The target was a DUF4397 domain-containing protein from Pseudomonadota, with the sequence: MNNPFANRSPSLSGPATDMLPVTPSDTVDLSKVAVALYIETGGNLSFVTVTGETRNIQVADFTILPVGATRVLNMGTTASGIHALTVN

The starting antibody Fv (numbered sequentially along each chain, with H: for heavy, L: for light and no prefix for the target) was: VH: QITLKESGPTLVKPTQTLTLTCSFSGFSLSTGVTAVGWIRQPPGKALEWLALIFQNDGKIHTTSLKTRLTISKDTSKNQVVLTMTNMDPVDTATYYCARMGFDSSPNLELTFIWGQGTTVTVSS VL: ELVLTQPPSVSAAPGQKVTISCSGSSSNSDLEGVSWYQQLPGTAPKLLIYDDDQRPSGIPDRFSGSKSGTSATLGITGLQTGDEADYYCGTTPGGGSVGVFGGGTELTVL

All structures and binding effects described here were computed, and none was measured.

The first variant, H:M100I+L:G94N, was predicted to stabilize the complex and became the reference, with both substitutions carried forward. In CDR-H3, isoleucine packed against M75 as methionine had, offering a less flexible hydrophobic surface. The new asparagine in CDR-L3 only grazed N74 and M75. H:F54 gained packing on M75, while H:N56 lost its packing on target N56 and H:S104 lost a hydrogen bond to T54. A better fit around M75 may explain the gain, but neither substitution was tested alone.

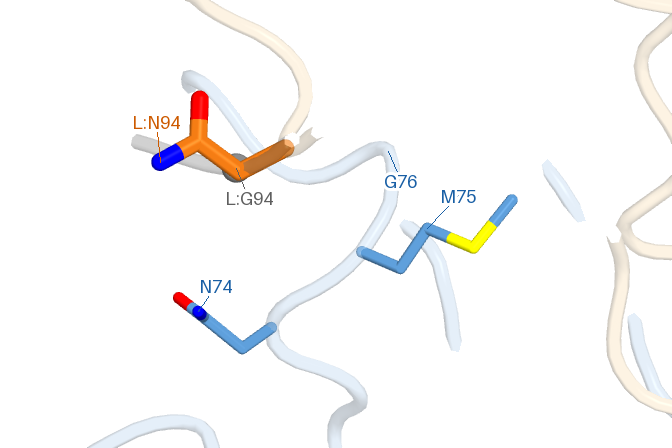
L:G94N is shown near N74, M75 and G76, with the old side chain in gray, the new one in orange and target residues in blue. Here and below, any dashes link polar atoms that lie close in one sampled model; a bond that most other predictions lack is treated as absent in the text.

H:I100V+L:P93E was computed to be strongly unfavorable. The smaller valine still touched M75, and glutamate, replacing a CDR-L3 proline that had only brushed M75, hydrogen-bonded to the G76 backbone. However, heavy-chain hydrogen bonds to N44, G52 and T54 were lost, and L:D51 lay close to the like-charged D26. Such scattered changes suggest that the binder had shifted on the target.

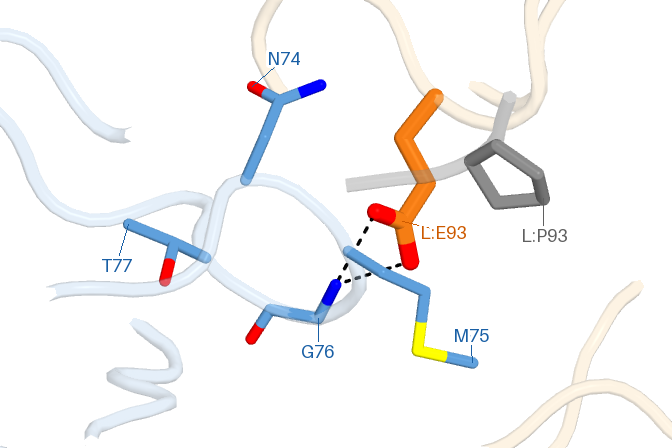
L:P93E is shown with N74, M75, G76 and T77, the old binder laid onto the new pose.

With H:G32S+H:T34V+H:F102Y, the modelled interface deteriorated sharply. In CDR-H1, serine lost the glycine's light contact with T54, R55 and N56, while H:34 had no steady contact before or after. In CDR-H3, tyrosine kept the phenylalanine's packing on D26 and M75 but lost L73 and the backbone hydrogen bond to T54. H:V33, between the substituted CDR-H1 residues, also lost contacts with S46, T54 and L73, perhaps because its loop was disturbed.

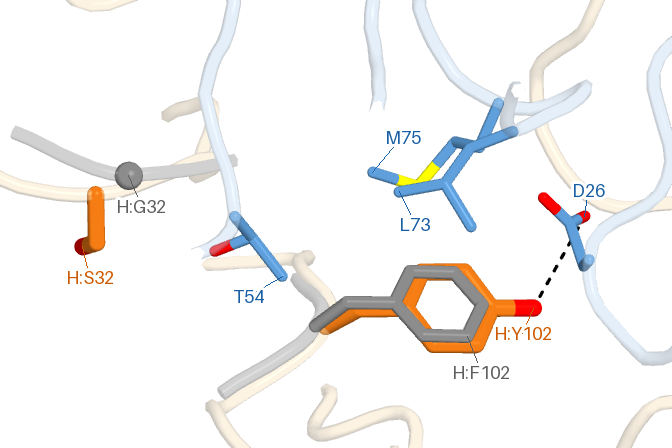
H:F102Y and H:G32S are shown with D26, T54, L73 and M75.

H:F102Y+L:G95S was inferior to the reference by the score. Tyrosine kept the backbone bond to T54 this time but again lost L73, suggesting that its hydroxyl fitted poorly beside that hydrophobic side chain. The CDR-L3 serine hydrogen-bonded to the T77 backbone, which glycine had only skimmed. Elsewhere, H:S105 let go of G52 and H:V33 of target N56.

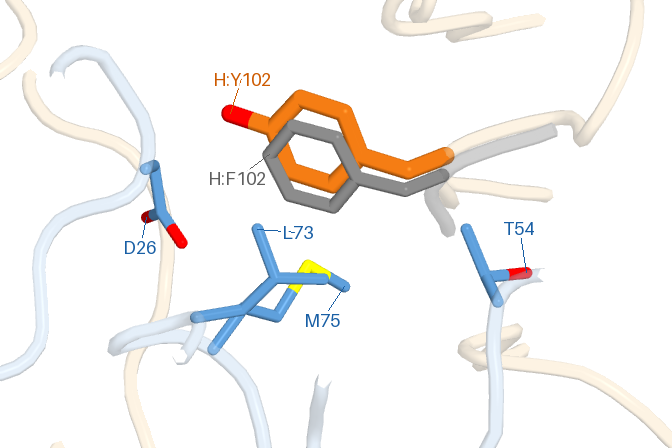
H:F102Y is shown among D26, T54, L73 and M75.

H:F54N+H:N56L+L:G96R was predicted to destabilize the complex. In CDR-H2, the small polar asparagine did not replace the packing of the H:F54 ring on M75 and G76, and leucine at H:56 traded a hydrogen bond to N44 for packing on target N56 and I57. The CDR-L3 arginine turned a glancing contact with T78 into packing and a hydrogen bond to its backbone. H:F102 also came off M75, so reduced cover of that methionine may have outweighed the additions.

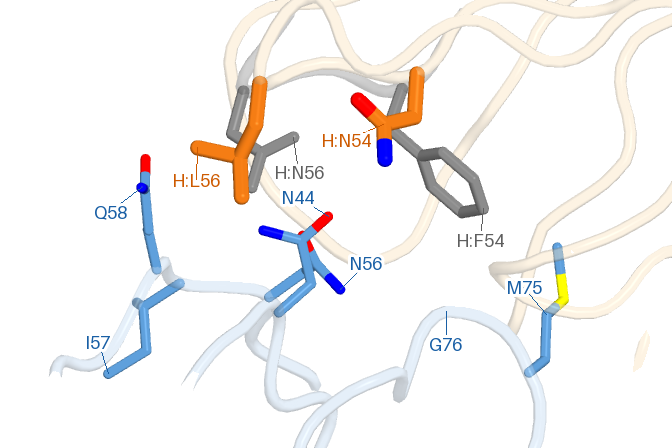
H:N56L and H:F54N are shown with target N44, N56, I57, Q58, M75 and G76.

For H:G32L+L:D51N+L:G95L, the computed effect was strongly unfavorable. The binder could not be placed reliably, so its new contacts were unknown. Both glycines had lain close to the target, H:G32 by T54, R55 and N56 and L:G95 by N74, T77 and T78, where leucine may have lacked room. The CDR-L2 substitution removed the charge from a residue that had hydrogen-bonded to T27.

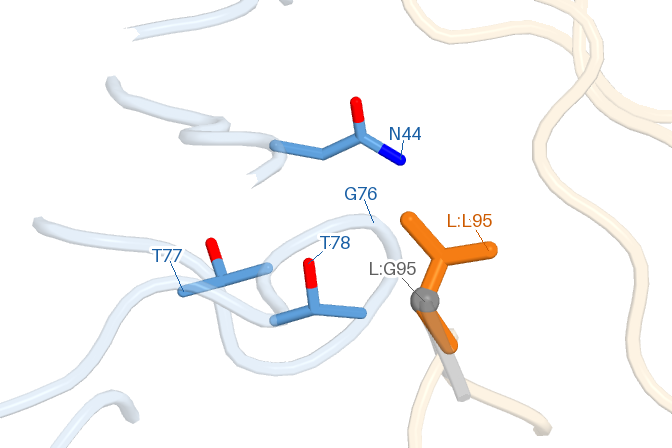
L:G95L is shown with N44, G76, T77 and T78.

H:G32L+H:F102Y+L:G95A was far inferior by the score, and its binding geometry was also uncertain. Even with a small alanine at L:95, this combination replaced the same glycines and altered the ring that had rested on D26, L73 and M75. H:G32L was a plausible common cause in this variant and the previous one, though it was never isolated.

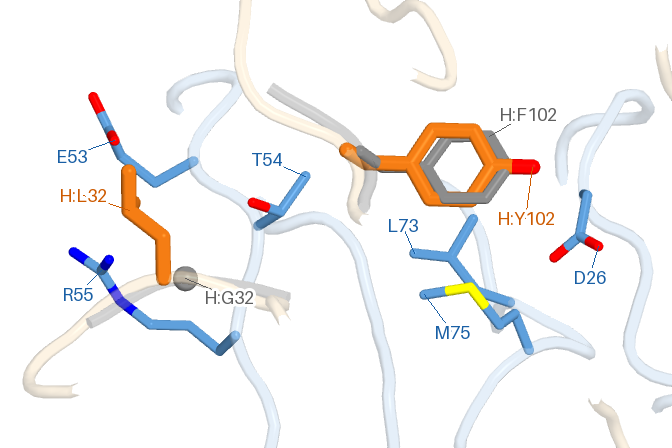
H:F102Y and H:G32L are shown with D26, E53, T54, R55, L73 and M75.

H:V33Y+H:F54Q+H:I100R was predicted to destabilize the complex greatly, and no dependable arrangement emerged. H:V33 had nestled among S46, T54, R55, N56 and L73, where tyrosine may have been too bulky. H:F54 and H:I100 had both packed on M75, and a polar glutamine and a charged arginine would be expected to suit that methionine less well.

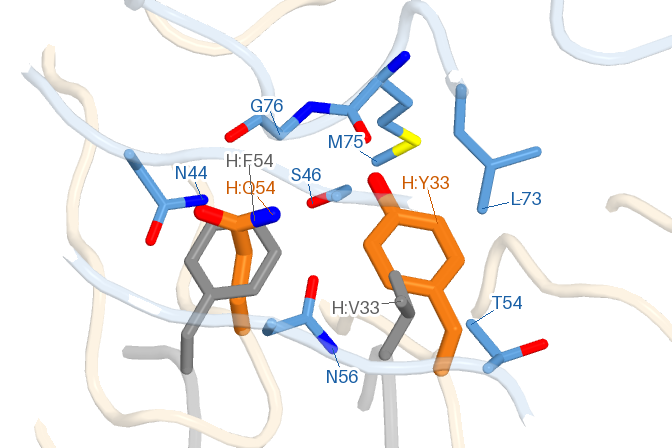
H:V33Y and H:F54Q are shown with N44, S46, T54, N56, L73, M75 and G76.

With H:V33F+L:D30G, the modelled interface deteriorated. Phenylalanine kept T54, N56 and L73 and reached M75, but gave up the valine's contacts with S46 and R55 and its backbone hydrogen bond to T54. H:S104 also lost its hold on E53 and the T54 backbone. L:30, in CDR-L1, made no steady contact in either form, so the larger ring seemed the likelier cause.

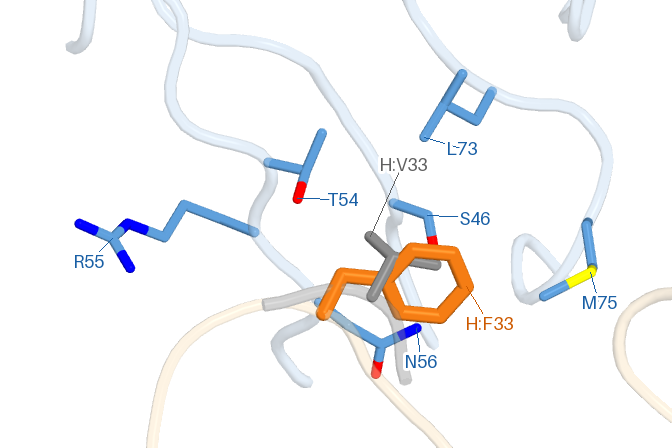
H:V33F is shown among S46, T54, R55, N56, L73 and M75.

H:V33Q+H:G58H+L:D51Q was computed to be strongly favorable and became the reference, with all three substitutions carried forward. H:Q33 retained most of the valine's packing and the backbone bond to T54, and added hydrogen bonds to S46 and the M75 backbone. A slender side chain with an amide tip appeared to suit this partly polar site. In CDR-H2, histidine packed against N44, where glycine had made no steady contact. L:Q51 stayed against T27 but moved its hydrogen bond to D26 and packed there too, plausibly helped by the removal of a negative charge near that aspartate. H:L108 gained R71 and H:L110 gained M75, while H:S105 left G52. The credit could not be divided among the substitutions.

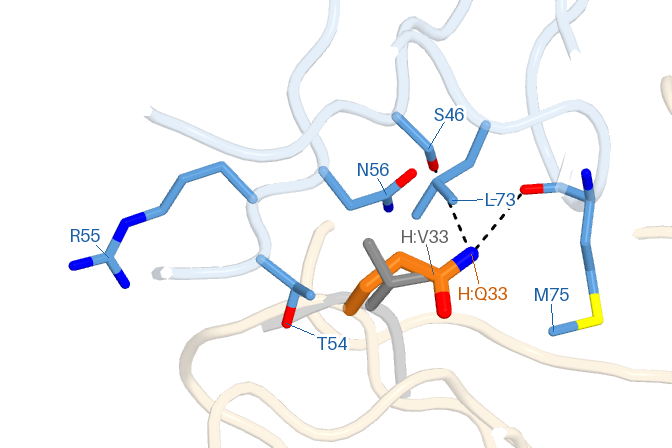
H:V33Q is shown among S46, T54, R55, N56, L73 and M75.

H:S104Y+L:G95S was inferior to this new reference by the score. In CDR-H3, tyrosine exchanged the serine's hydrogen bond and packing with E53 for similar contacts with G52. L:G95 had by now formed a backbone-to-backbone hydrogen bond with N74, which serine lost, only brushing T77 and T78. H:L108 also left V48 and R71, and H:F102 lost its bond to T54, suggesting that CDR-H3 sat less well.

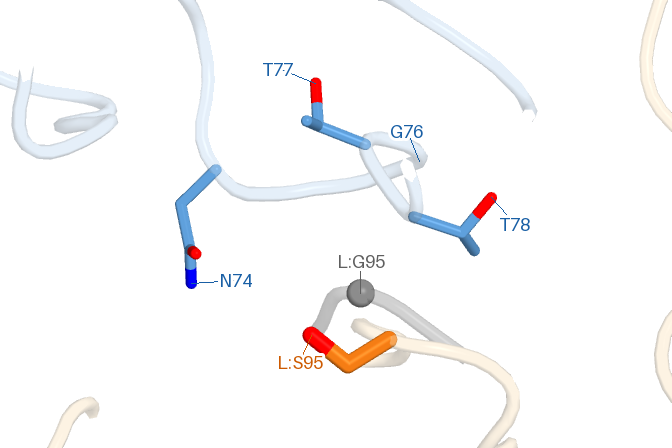
L:G95S is shown with N74, G76, T77 and T78.

H:G101L+H:L110Y+L:G96N was predicted to destabilize the complex severely. Previously, H:G101 had grazed M75, H:L110 had packed against it, and L:G96 had lightly touched T78. Enlarging both CDR-H3 residues may have crowded the methionine, but the variant's placement was too uncertain to confirm this.

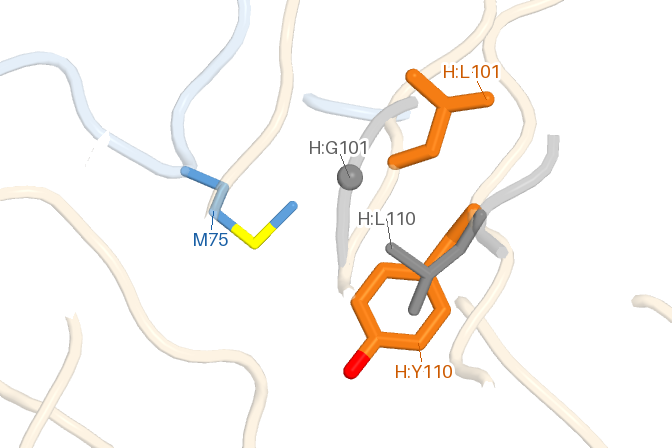
H:L110Y and H:G101L are shown beside M75, the variant laid onto the earlier design's pose.

Under H:I100W+H:S104T+L:G96T, the modelled interface deteriorated greatly. Tryptophan still packed on M75. Threonine at H:104 lay against E53 and T54 without the serine's hydrogen bond to E53, and L:T96 settled onto T78 while neighboring L:G95 lost its bond to N74. These modest changes did not fully explain so large an effect, although the bulk of tryptophan may have contributed.

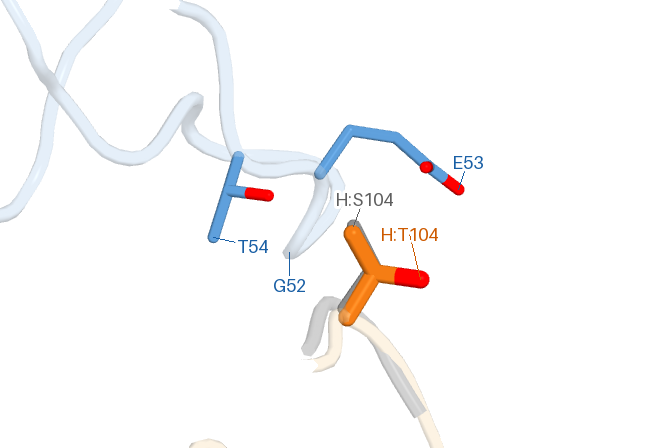
H:S104T is shown with G52, E53 and T54.

H:Q33S+L:G95Y was computed to be highly unfavorable. Serine, apparently too short to span the site, replaced the glutamine's packing and its hydrogen bonds to S46, T54 and M75 with only faint contacts. Tyrosine hydrogen-bonded to target N44 and N56 and packed on N44, G76 and T78, but the backbone bond to N74 disappeared. H:F54 lost G76 and H:N56 lost target N56, so the tyrosine may have competed with CDR-H2 for the same surface.

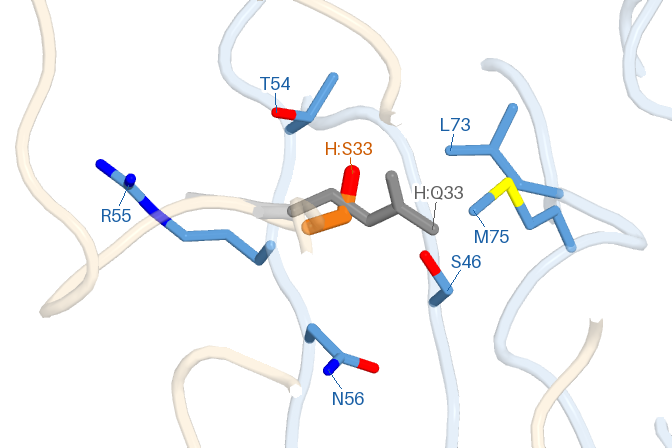
H:Q33S is shown among S46, T54, R55, N56, L73 and M75.

H:T31M+H:L110N was far inferior by the score and gave no trustworthy model of the complex. Methionine removed the hydroxyl of a CDR-H1 threonine that had hydrogen-bonded to R55, while asparagine put an amide where leucine had packed on M75. Either chemical mismatch could have been costly.

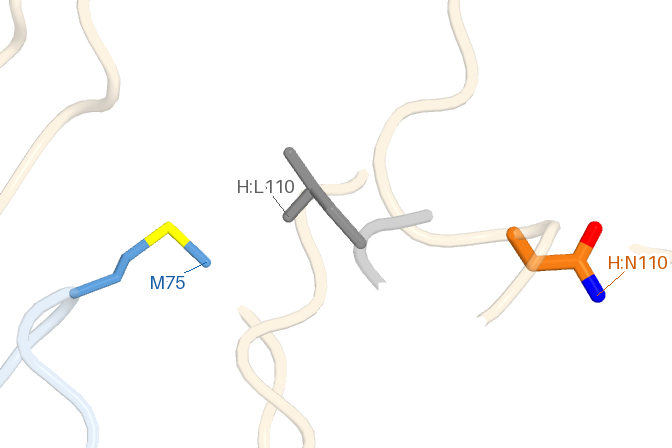
H:L110N is shown beside M75, the variant laid onto the earlier design's pose.

H:N56Y+H:F102E+L:G95A was predicted to destabilize the complex strongly, leaving the binding mode unresolved. The substitutions removed the amide that had bonded to target N44 and N56, the ring that had covered L73 and M75, and the glycine whose backbone had paired with N74. In the reference geometry, glutamate would also bring a negative charge near D26, a likely source of repulsion.

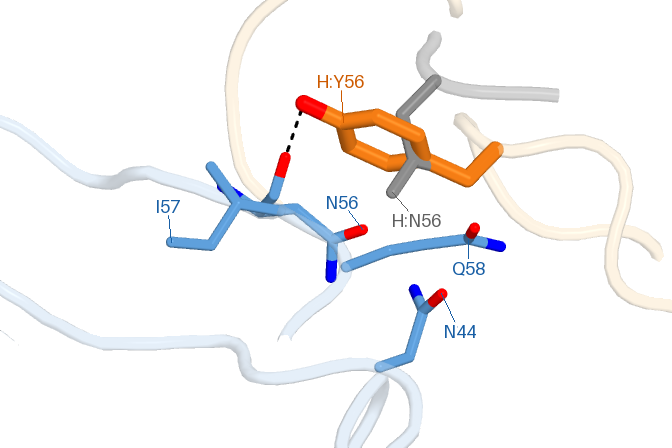
H:N56Y is shown with target N44, N56, I57 and Q58.

With H:G32Y+H:F102T+H:S104R, the modelled interface deteriorated severely, and no new contacts could be assigned with confidence. Arginine could in principle have paired with E53, the serine's former partner. Any such benefit was presumably outweighed by added bulk beside T54, R55 and N56, or by the loss of aromatic packing on D26, L73 and M75.

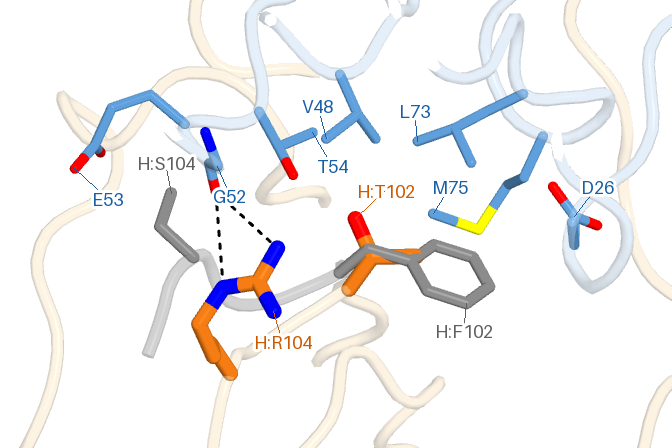
H:F102T and H:S104R are shown with D26, V48, G52, E53, T54, L73 and M75.

The best design overall was the tenth variant, which differed from the start by H:V33Q+H:G58H+H:M100I+L:D51Q+L:G94N. It was far superior to the start by the score, and its interface was predicted with confidence.

Its sequence was: VH: QITLKESGPTLVKPTQTLTLTCSFSGFSLSTGQTAVGWIRQPPGKALEWLALIFQNDHKIHTTSLKTRLTISKDTSKNQVVLTMTNMDPVDTATYYCARIGFDSSPNLELTFIWGQGTTVTVSS VL: ELVLTQPPSVSAAPGQKVTISCSGSSSNSDLEGVSWYQQLPGTAPKLLIYQDDQRPSGIPDRFSGSKSGTSATLGITGLQTGDEADYYCGTTPNGGSVGVFGGGTELTVL

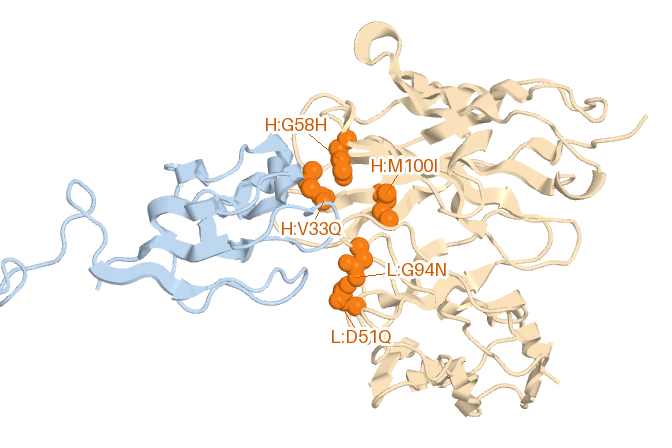
The whole final complex is shown with the target in pale blue, the binder in pale orange and the side chains that differ from the start as orange spheres.

Because every variant combined substitutions, the preferences at single positions remained inferences. The predictions favored a hydrophobic surround for M75, made of H:I100, H:F102, H:L110 and L:P93, with H:F102 also covering L73, H:F54 lying on G76, and H:L108 on V48 and R71. Alongside it they favored neutral hydrogen-bonding side chains: glutamine at H:33 to bridge S46 and the M75 backbone, glutamine at L:51 for D26, threonine at H:31 for R55, and serine at H:104 for E53. Target N44 and N56 were met by the amides of H:Q55 and H:N56 and the ring of H:H58.

The predictions disfavored variants with an aromatic or very short side chain at H:33, any tested replacement of H:F102, even tyrosine, or added charge, polarity or bulk in the hydrophobic residues around M75. They favored keeping glycine at H:32, H:101, L:95 and L:96, where the loops ran close to the target, and they did not reward extra contacts from larger side chains at L:95 or L:96 in any combination tried.